# Side-chain changes at a nanobody interface with a MoaD/ThiS family protein

The surface covered by the binder is a largely helical face of a MoaD/ThiS family protein from Caldilineaceae, together with the edge of a nearby loop. It mixes small nonpolar side chains with acidic and neutral polar ones. The binder is a nanobody (VHH) of 114 residues. All structures and outcomes here are computed rather than measured, so each effect on binding remains a prediction, however reasonable it looks.

Target sequence: MQIPVRLSAALAQISGTPRLQVTVSDGATVADVIEALTALHPDLASRLQRAVPMVAGRHAAPGDRVNDGEEVAFLLPVAGGAR

Starting nanobody sequence: QVQLVESGGGLVQAEGSLRLSCLVSGDIFSLAAVGWYRQAPGKQREFVARIYSIGYIKYADSVRGRFTISKDNSKKTLYLQMGSLQPEDTAVYYCRLRFVGVYWGQGTQVTVSS

Structure prediction before any mutation:
Amino acid sequence: MQIPVRLSAALAQISGTPRLQVTVSDGATVADVIEALTALHPDLASRLQRAVPMVAGRHAAPGDRVNDGEEVAFLLPVAGGAR
Amino acid sequence: QVQLVESGGGLVQAEGSLRLSCLVSGDIFSLAAVGWYRQAPGKQREFVARIYSIGYIKYADSVRGRFTISKDNSKKTLYLQMGSLQPEDTAVYYCRLRFVGVYWGQGTQVTVSS
Repeated sequence: MQIPVRLSAALAQISGTPRLQVTVSDGATVADVIEALTALHPDLASRLQRAVPMVAGRHAAPGDRVNDGEEVAFLLPVAGGAR
Repeated sequence: QVQLVESGGGLVQAEGSLRLSCLVSGDIFSLAAVGWYRQAPGKQREFVARIYSIGYIKYADSVRGRFTISKDNSKKTLYLQMGSLQPEDTAVYYCRLRFVGVYWGQGTQVTVSS
């Protein structure tokens, strides 16, 4: 199945695009989406370890299943102010 | 070049324990997903346990509660502590790493006698 991915500006600067598609198996989780994204853009790997995955405007857990065509956004965490 | 080398396999009696190790060459160990698979004679290779790059851990249902996966990034070593071993756990156990590509070790034989 295909998962649309949206990247925050800082991540998009590294990947070269704010939006892309990743391919994962049926029954995949958010953790599997992160692995697929890392394989496409290995320069994101260390930042994705700290990124916040969002689905439907809410923080998603690594074990949450993803649905075909459902967008997963990745944000970098902010601690008490802008980073 | 990423290389994976398993060790710690052997012959053990039922209800016994073994600890498998997998030494990984390469700087990507801390950023990769790493895990264990196994293959019994005449069967397809099956998932055992994985540590995702973000630290999330998943187990196959057949080993949950009996096996513990862990890793040490400073030693670039992945571990599998296997407890309460049964004859059906007999297999070749493979270390697997995924980053851009997928890499496998040579396997280590685990044999559980009744």

Numbering runs sequentially along each chain and follows no antibody scheme. In the starting model, CDR1 meets target E35, A45, S46 and Q49. CDR2 covers target A31, D32, I34, E35, P62 and G63 and also reaches Q49, while CDR3 lies over target T38, P42 and A45. Every change is made in the nanobody, and each round is built on and compared with the current lead, initially the starting design.

## The CDR2 and CDR3 contacts

Round 1 introduces I54F, and the variant is predicted to bind much more weakly. In CDR2, I54 nestles against target A31, I34 and P62. With phenylalanine there, the nanobody can no longer be placed reliably on the target. A rigid ring is probably too large for the space among these nonpolar residues.

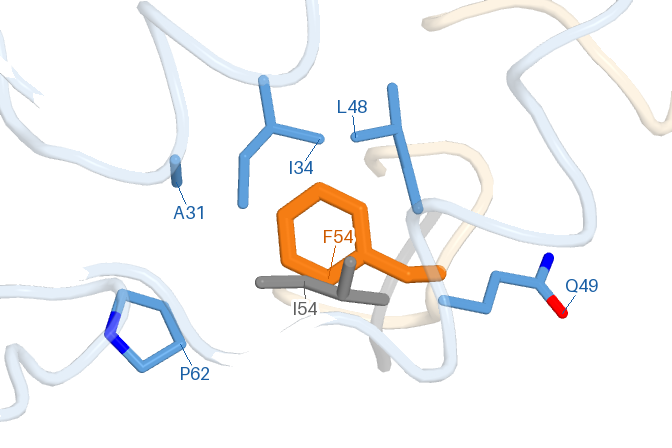
I54F near target A31, I34, L48, Q49 and P62, with the old side chain in gray, the new one in orange and target residues in blue. Dashes in these pictures mark polar contacts in a single prediction; the text goes by what most predictions agree on, which may be fewer bonds.

In round 2, Y56Q/R98Y is predicted to impair binding severely. The CDR2 residue Y56 rests on target A31, P62 and G63, whereas R98 in CDR3 only grazes target E35, A36 and A39. The variant has no dependable binding geometry. Removing a ring from the target loop or a positive charge from beside E35 could each be costly, and the pair does not separate them.

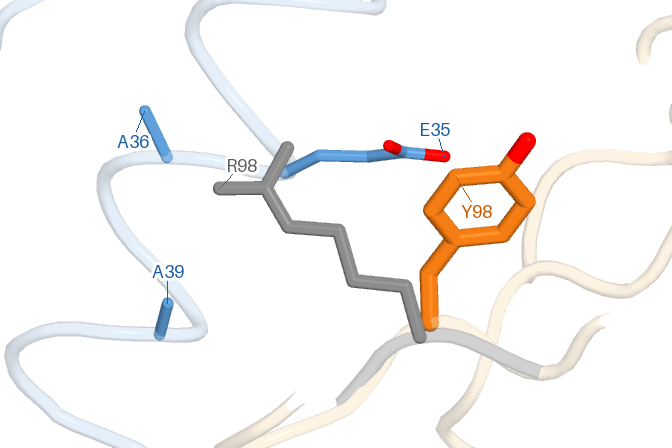
R98Y beside target E35, A36 and A39, with the variant laid onto the earlier design's pose.

With F99Y in round 3, the modelled interaction gets weaker. F99 in CDR3 spans target T38, P42 and A45. Tyrosine keeps T38 and P42 and forms a hydrogen bond to the P42 backbone, but loses A45. The new bond apparently fails to repay a poorer fit on this mostly nonpolar patch.

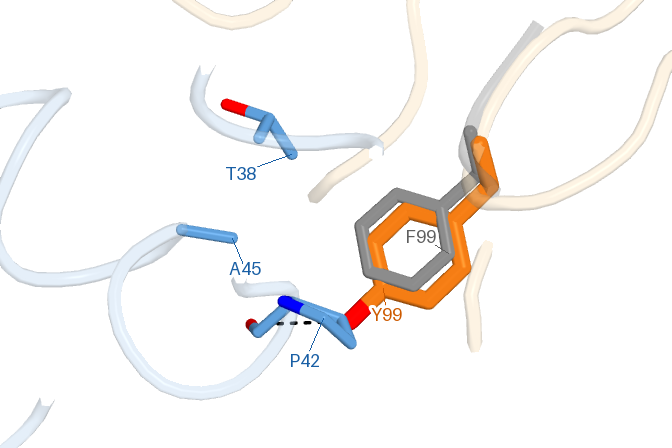
F99Y with target T38, P42 and A45.

Round 4 combines Y52F/V100D, and the variant is predicted to bind more tightly. In CDR2, F52 covers target A31, D32 and E35 as the tyrosine did, but without its hydrogen bond to D32. In CDR3, D100 touches target P42 just as valine did. These contacts do not explain the gain, and neither change can be credited alone. Both are carried forward in the current lead.

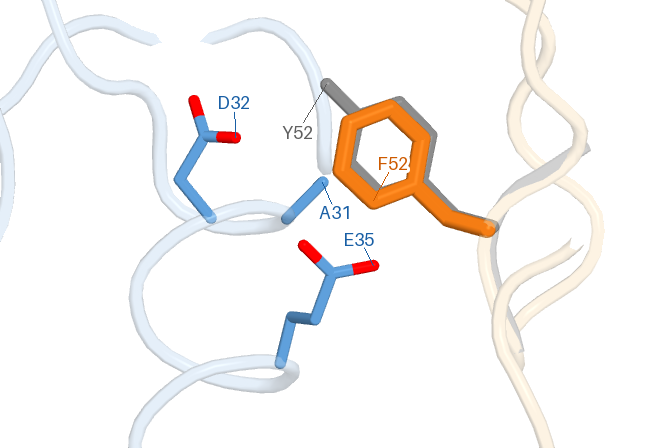
Y52F with target A31, D32 and E35.

## CDR1 against the target helices

A33Y, in round 5, is predicted to impair binding greatly. Nanobody A33 sits directly against target E35, and the tyrosine variant finds no well-defined position on the target. Where a methyl group already reaches the helix, there is probably no room for an aromatic ring.

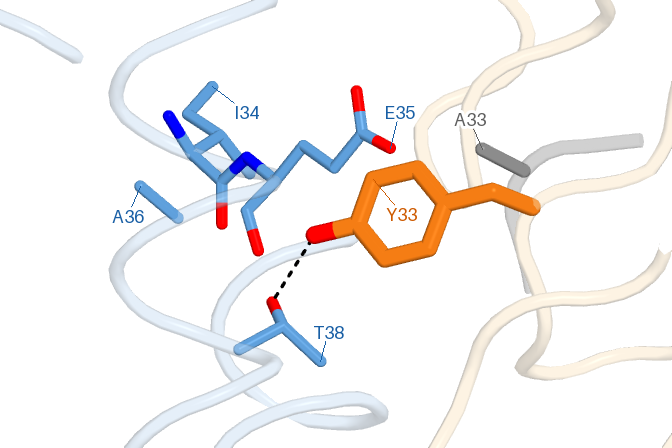
A33Y with target I34, E35, A36 and T38.

Round 6 makes L31N, and the modelled interaction weakens. Nanobody L31 lies across target A45 and S46. Asparagine keeps A45, loses S46 and forms a hydrogen bond to target Q49, while the backbone bond from nanobody S53 to Q49 disappears. Nanobody K58 also gains a salt bridge to target D32. The new polar contacts seem not to offset what is lost.

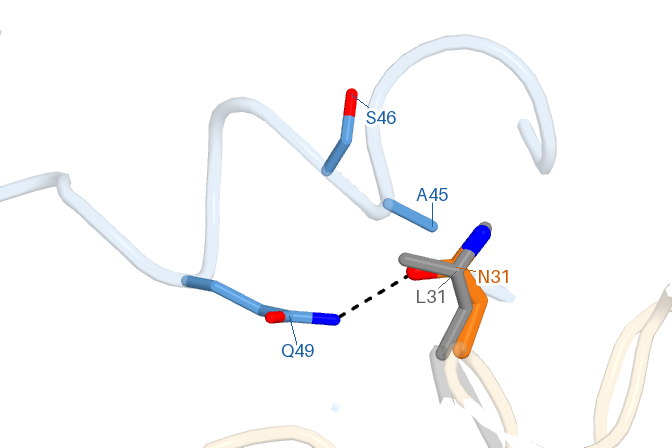
L31N with target A45, S46 and Q49.

The round 7 variant, L31A, is predicted to bind far more weakly. Alanine merely brushes target A45 and Q49, leaving most of the leucine's space unfilled. Salt bridges appear from nanobody K58 to target D32 and from nanobody R96 to target E35, yet they do not rescue the design. This suggests that covering A45 and S46 matters more than adding charge pairs elsewhere.

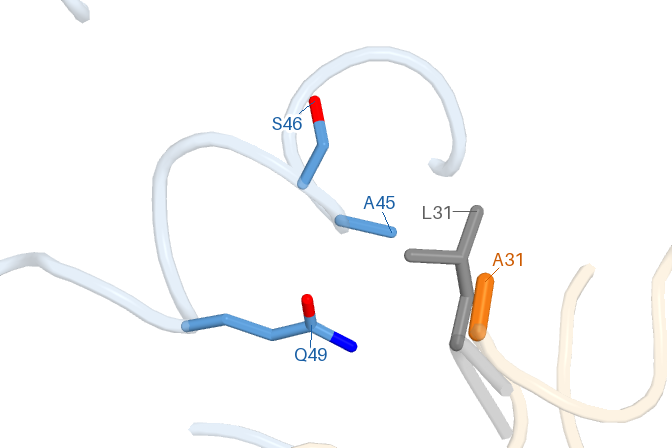
L31A with target A45, S46 and Q49.

## The aromatic contacts and their neighbors

For F52E/F99Y in round 8, the modelled interaction gets much weaker. The current lead has F52 over target A31, D32 and E35 and F99 over target T38, P42 and A45, but the variant cannot be positioned with any certainty. F99Y was already unfavorable in round 3. Glutamate at position 52 plausibly adds to the damage by bringing a negative charge up to two acidic residues.

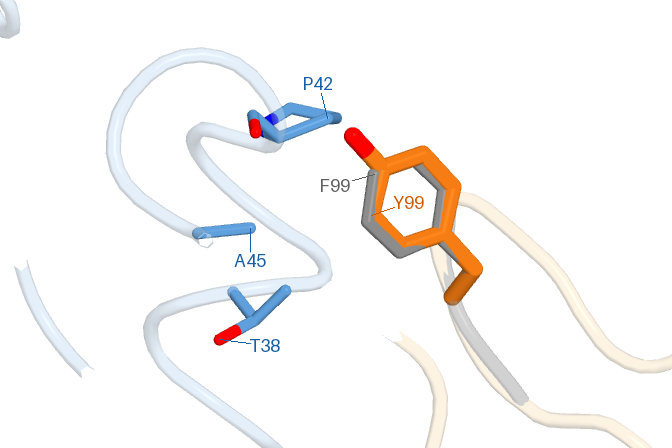
F99Y beside target T38, P42 and A45, with the variant laid onto the earlier design's pose.

Round 9 pairs A33P/F52Y and is predicted to impair binding sharply. Nanobody A33 and F52 both adjoin target E35 in the current lead, and no trustworthy arrangement emerges once they are replaced. Because the starting design accommodates Y52, suspicion falls on proline, which restricts the backbone and removes an amide hydrogen. It is not tested alone, however.

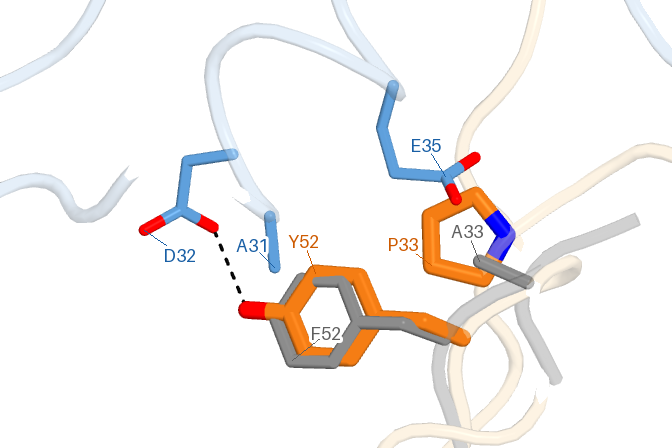
A33P/F52Y with target A31, D32 and E35.

With F99W in round 10, the nanobody is predicted to bind much more weakly. Tryptophan reaches the same target residues as phenylalanine, T38, P42 and A45, but the neighboring nanobody D100 loses contact with P42. The larger ring may displace CDR3, although the contacts only partly account for so large a loss.

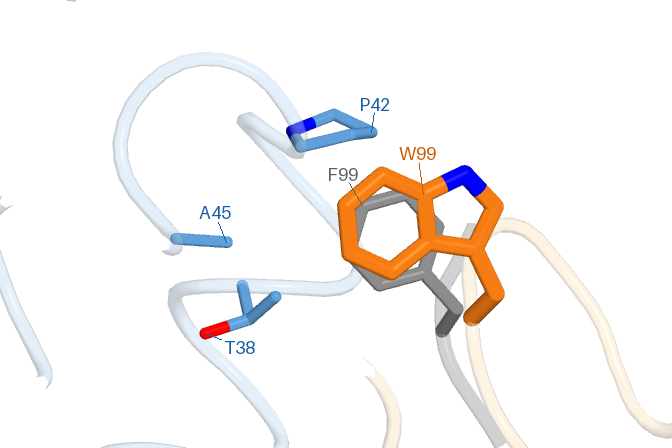
F99W with target T38, P42 and A45.

Round 11 introduces F52L, which greatly weakens the modelled interaction. The phenyl ring lies over target A31, D32 and E35, whereas the leucine variant settles into no reliable orientation. Since leucine is also hydrophobic, the position seems to need the broad, flat face that phenylalanine and tyrosine share.

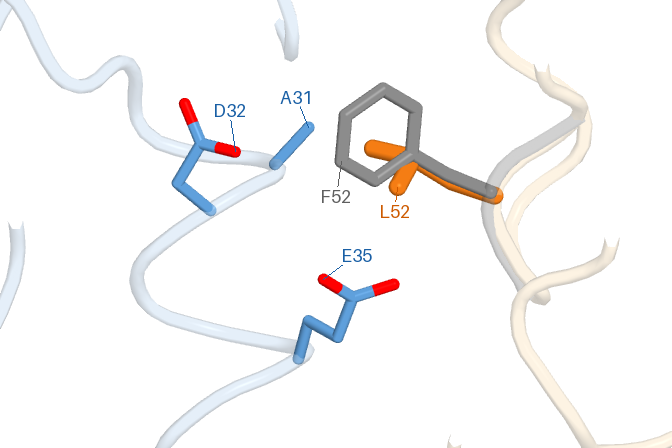
F52L beside target A31, D32 and E35, with the variant laid onto the earlier design's pose.

In round 12, L31I is predicted to impair binding. Isoleucine in CDR1 retains the leucine's contact with target A45 but not with S46. The two side chains are alike in size and hydrophobicity, so the loss probably reflects how their shapes fit this stretch of helix.

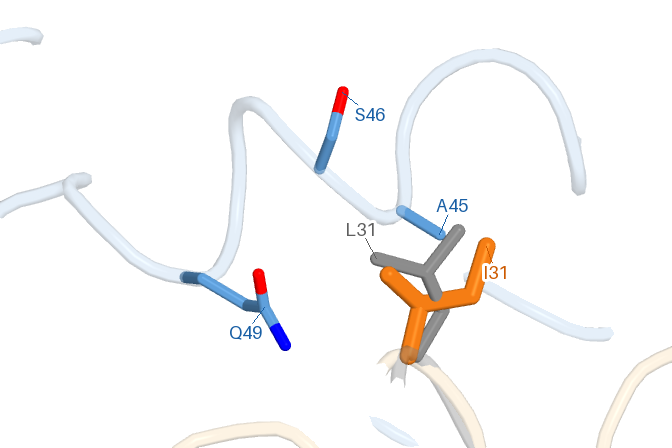
L31I with target A45, S46 and Q49.

The Y56F/D100L variant of round 13 is predicted to bind far more weakly. In the current lead, Y56 leans on target P62 and G63, and D100 on target P42. The variant's placement is too uncertain for new contacts to be described. Both changes remove polar groups, but whether the tyrosine hydroxyl, the aspartate or both are missed is unresolved.

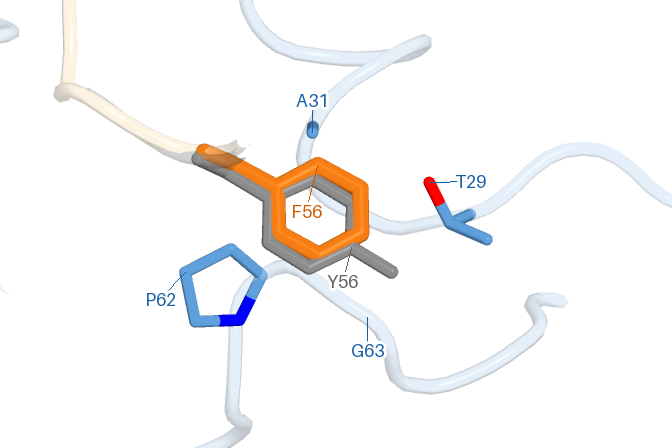
Y56F with target T29, A31, P62 and G63.

When round 14 makes F99L, the modelled interaction gets weaker. Leucine only skims target T38, A39 and A45, and no longer meets P42. Taken with the tyrosine and tryptophan results, this suggests that the patch suits a ring of phenylalanine's size without an added polar group.

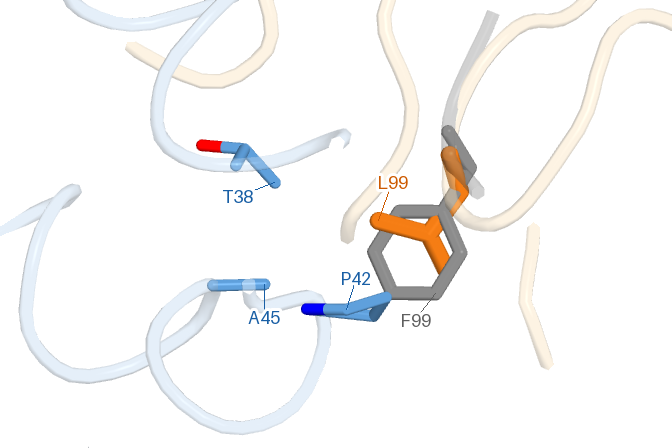
F99L with target T38, P42 and A45.

## The CDR2 tip and the CDR1 loop

Round 15 introduces I54V, which is predicted to improve binding. Valine keeps the isoleucine's contacts with target I34 and P62 and gives up A31, while nanobody K58 gains a salt bridge to target D32. A shorter side chain may let CDR2 settle more comfortably, consistent with the crowding inferred for phenylalanine. V54 joins the current lead.

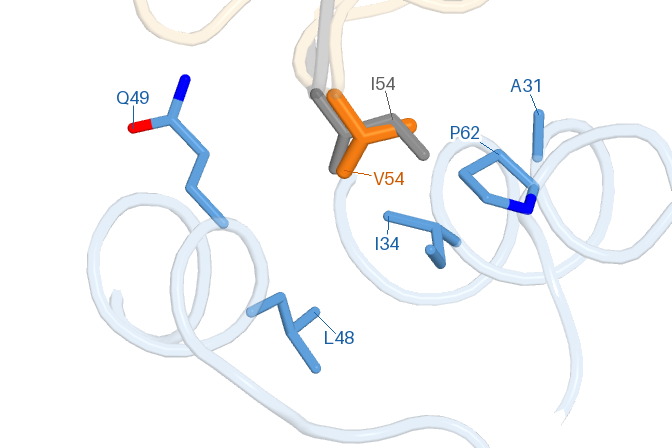
I54V with target A31, I34, L48, Q49 and P62.

With A33S in round 16, the nanobody is predicted to bind more tightly. Serine preserves the alanine's close contact with target E35 and adds a hydrogen bond to it. A hydroxyl on so short a side chain probably gives the glutamate a partner without demanding much more room. S33 is carried forward.

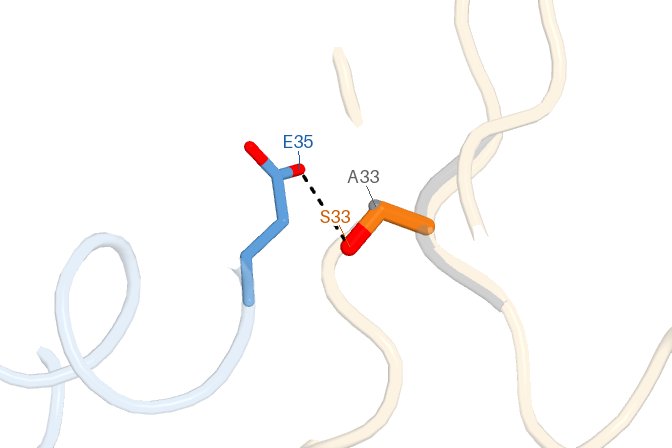
A33S with target E35.

Round 17 combines L31T/F52Y, and the modelled interaction stays about the same. Like leucine, threonine contacts both target A45 and S46. Tyrosine covers target A31, D32 and E35 and restores the hydrogen bond to D32, while the salt bridge from nanobody K58 to D32 is lost. The changes may each be neutral or may offset one another, and neither is kept.

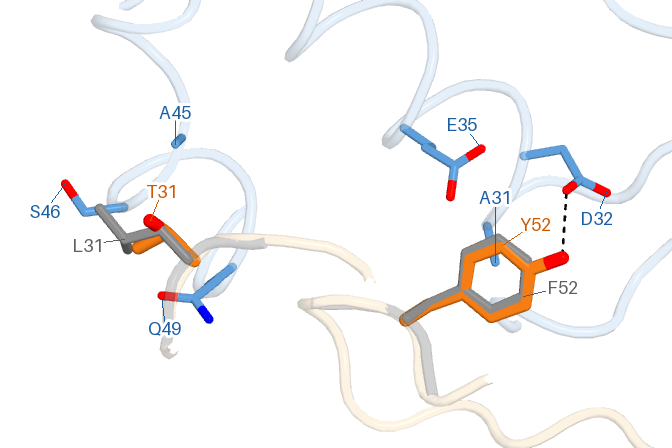
L31T/F52Y with target A31, D32, E35, A45, S46 and Q49.

In round 18, I28T leaves predicted binding essentially unchanged. Neither isoleucine nor threonine at this CDR1 position makes a persistent contact with the target, which probably explains the indifference. The current lead retains I28.

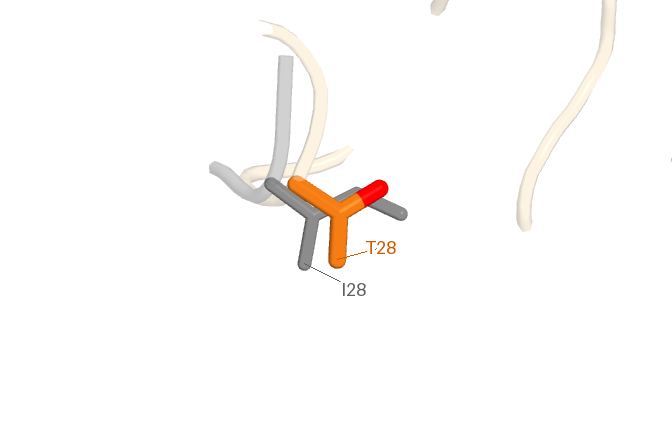
I28T, with no target residue close enough to be drawn.

## The complete interface

The best design is the round 16 variant, which carries A33S/Y52F/I54V/V100D. It is predicted to bind much more tightly than the starting design, and its interface is modelled with confidence.

Final nanobody sequence: QVQLVESGGGLVQAEGSLRLSCLVSGDIFSLASVGWYRQAPGKQREFVARIFSVGYIKYADSVRGRFTISKDNSKKTLYLQMGSLQPEDTAVYYCRLRFDGVYWGQGTQVTVSS

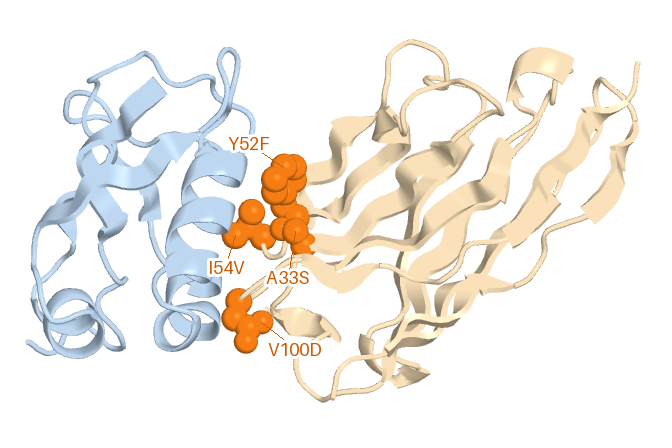
The whole final complex, with the target in pale blue, the nanobody in pale orange and side chains that differ from the start as orange spheres.

On this target, the predictions favor closely fitted side chains over the helices, with polar partners around the acidic residues. Nanobody position 52 needs an aromatic ring over target A31, D32 and E35, either phenylalanine or tyrosine. Position 99 does best with phenylalanine over target T38, P42 and A45. Position 31 should cover both target A45 and S46, as leucine does and as threonine does in a variant that also carries Y52. Compact residues suit the apparently tight sites: valine at 54 against target I34 and P62, and serine at 33 bonded to target E35.

Around these, the final model has salt bridges from nanobody R50 and K58 to target D32 and from R98 to target E35, and backbone hydrogen bonds from nanobody S30 and S53 to target Q49. Nanobody Y56, R98 and D100 are reasonable to keep, although each is changed only as part of a pair.

The predictions argue against bulky rings at 33 or 54, leucine at 52, tyrosine, tryptophan or leucine at 99, and residues at 31 that lose S46. Proline at 33 and glutamate at 52 are also suspect, on the evidence of paired changes. An extra hydrogen bond or salt bridge is not expected to help when it comes at the cost of a close fit to the helices.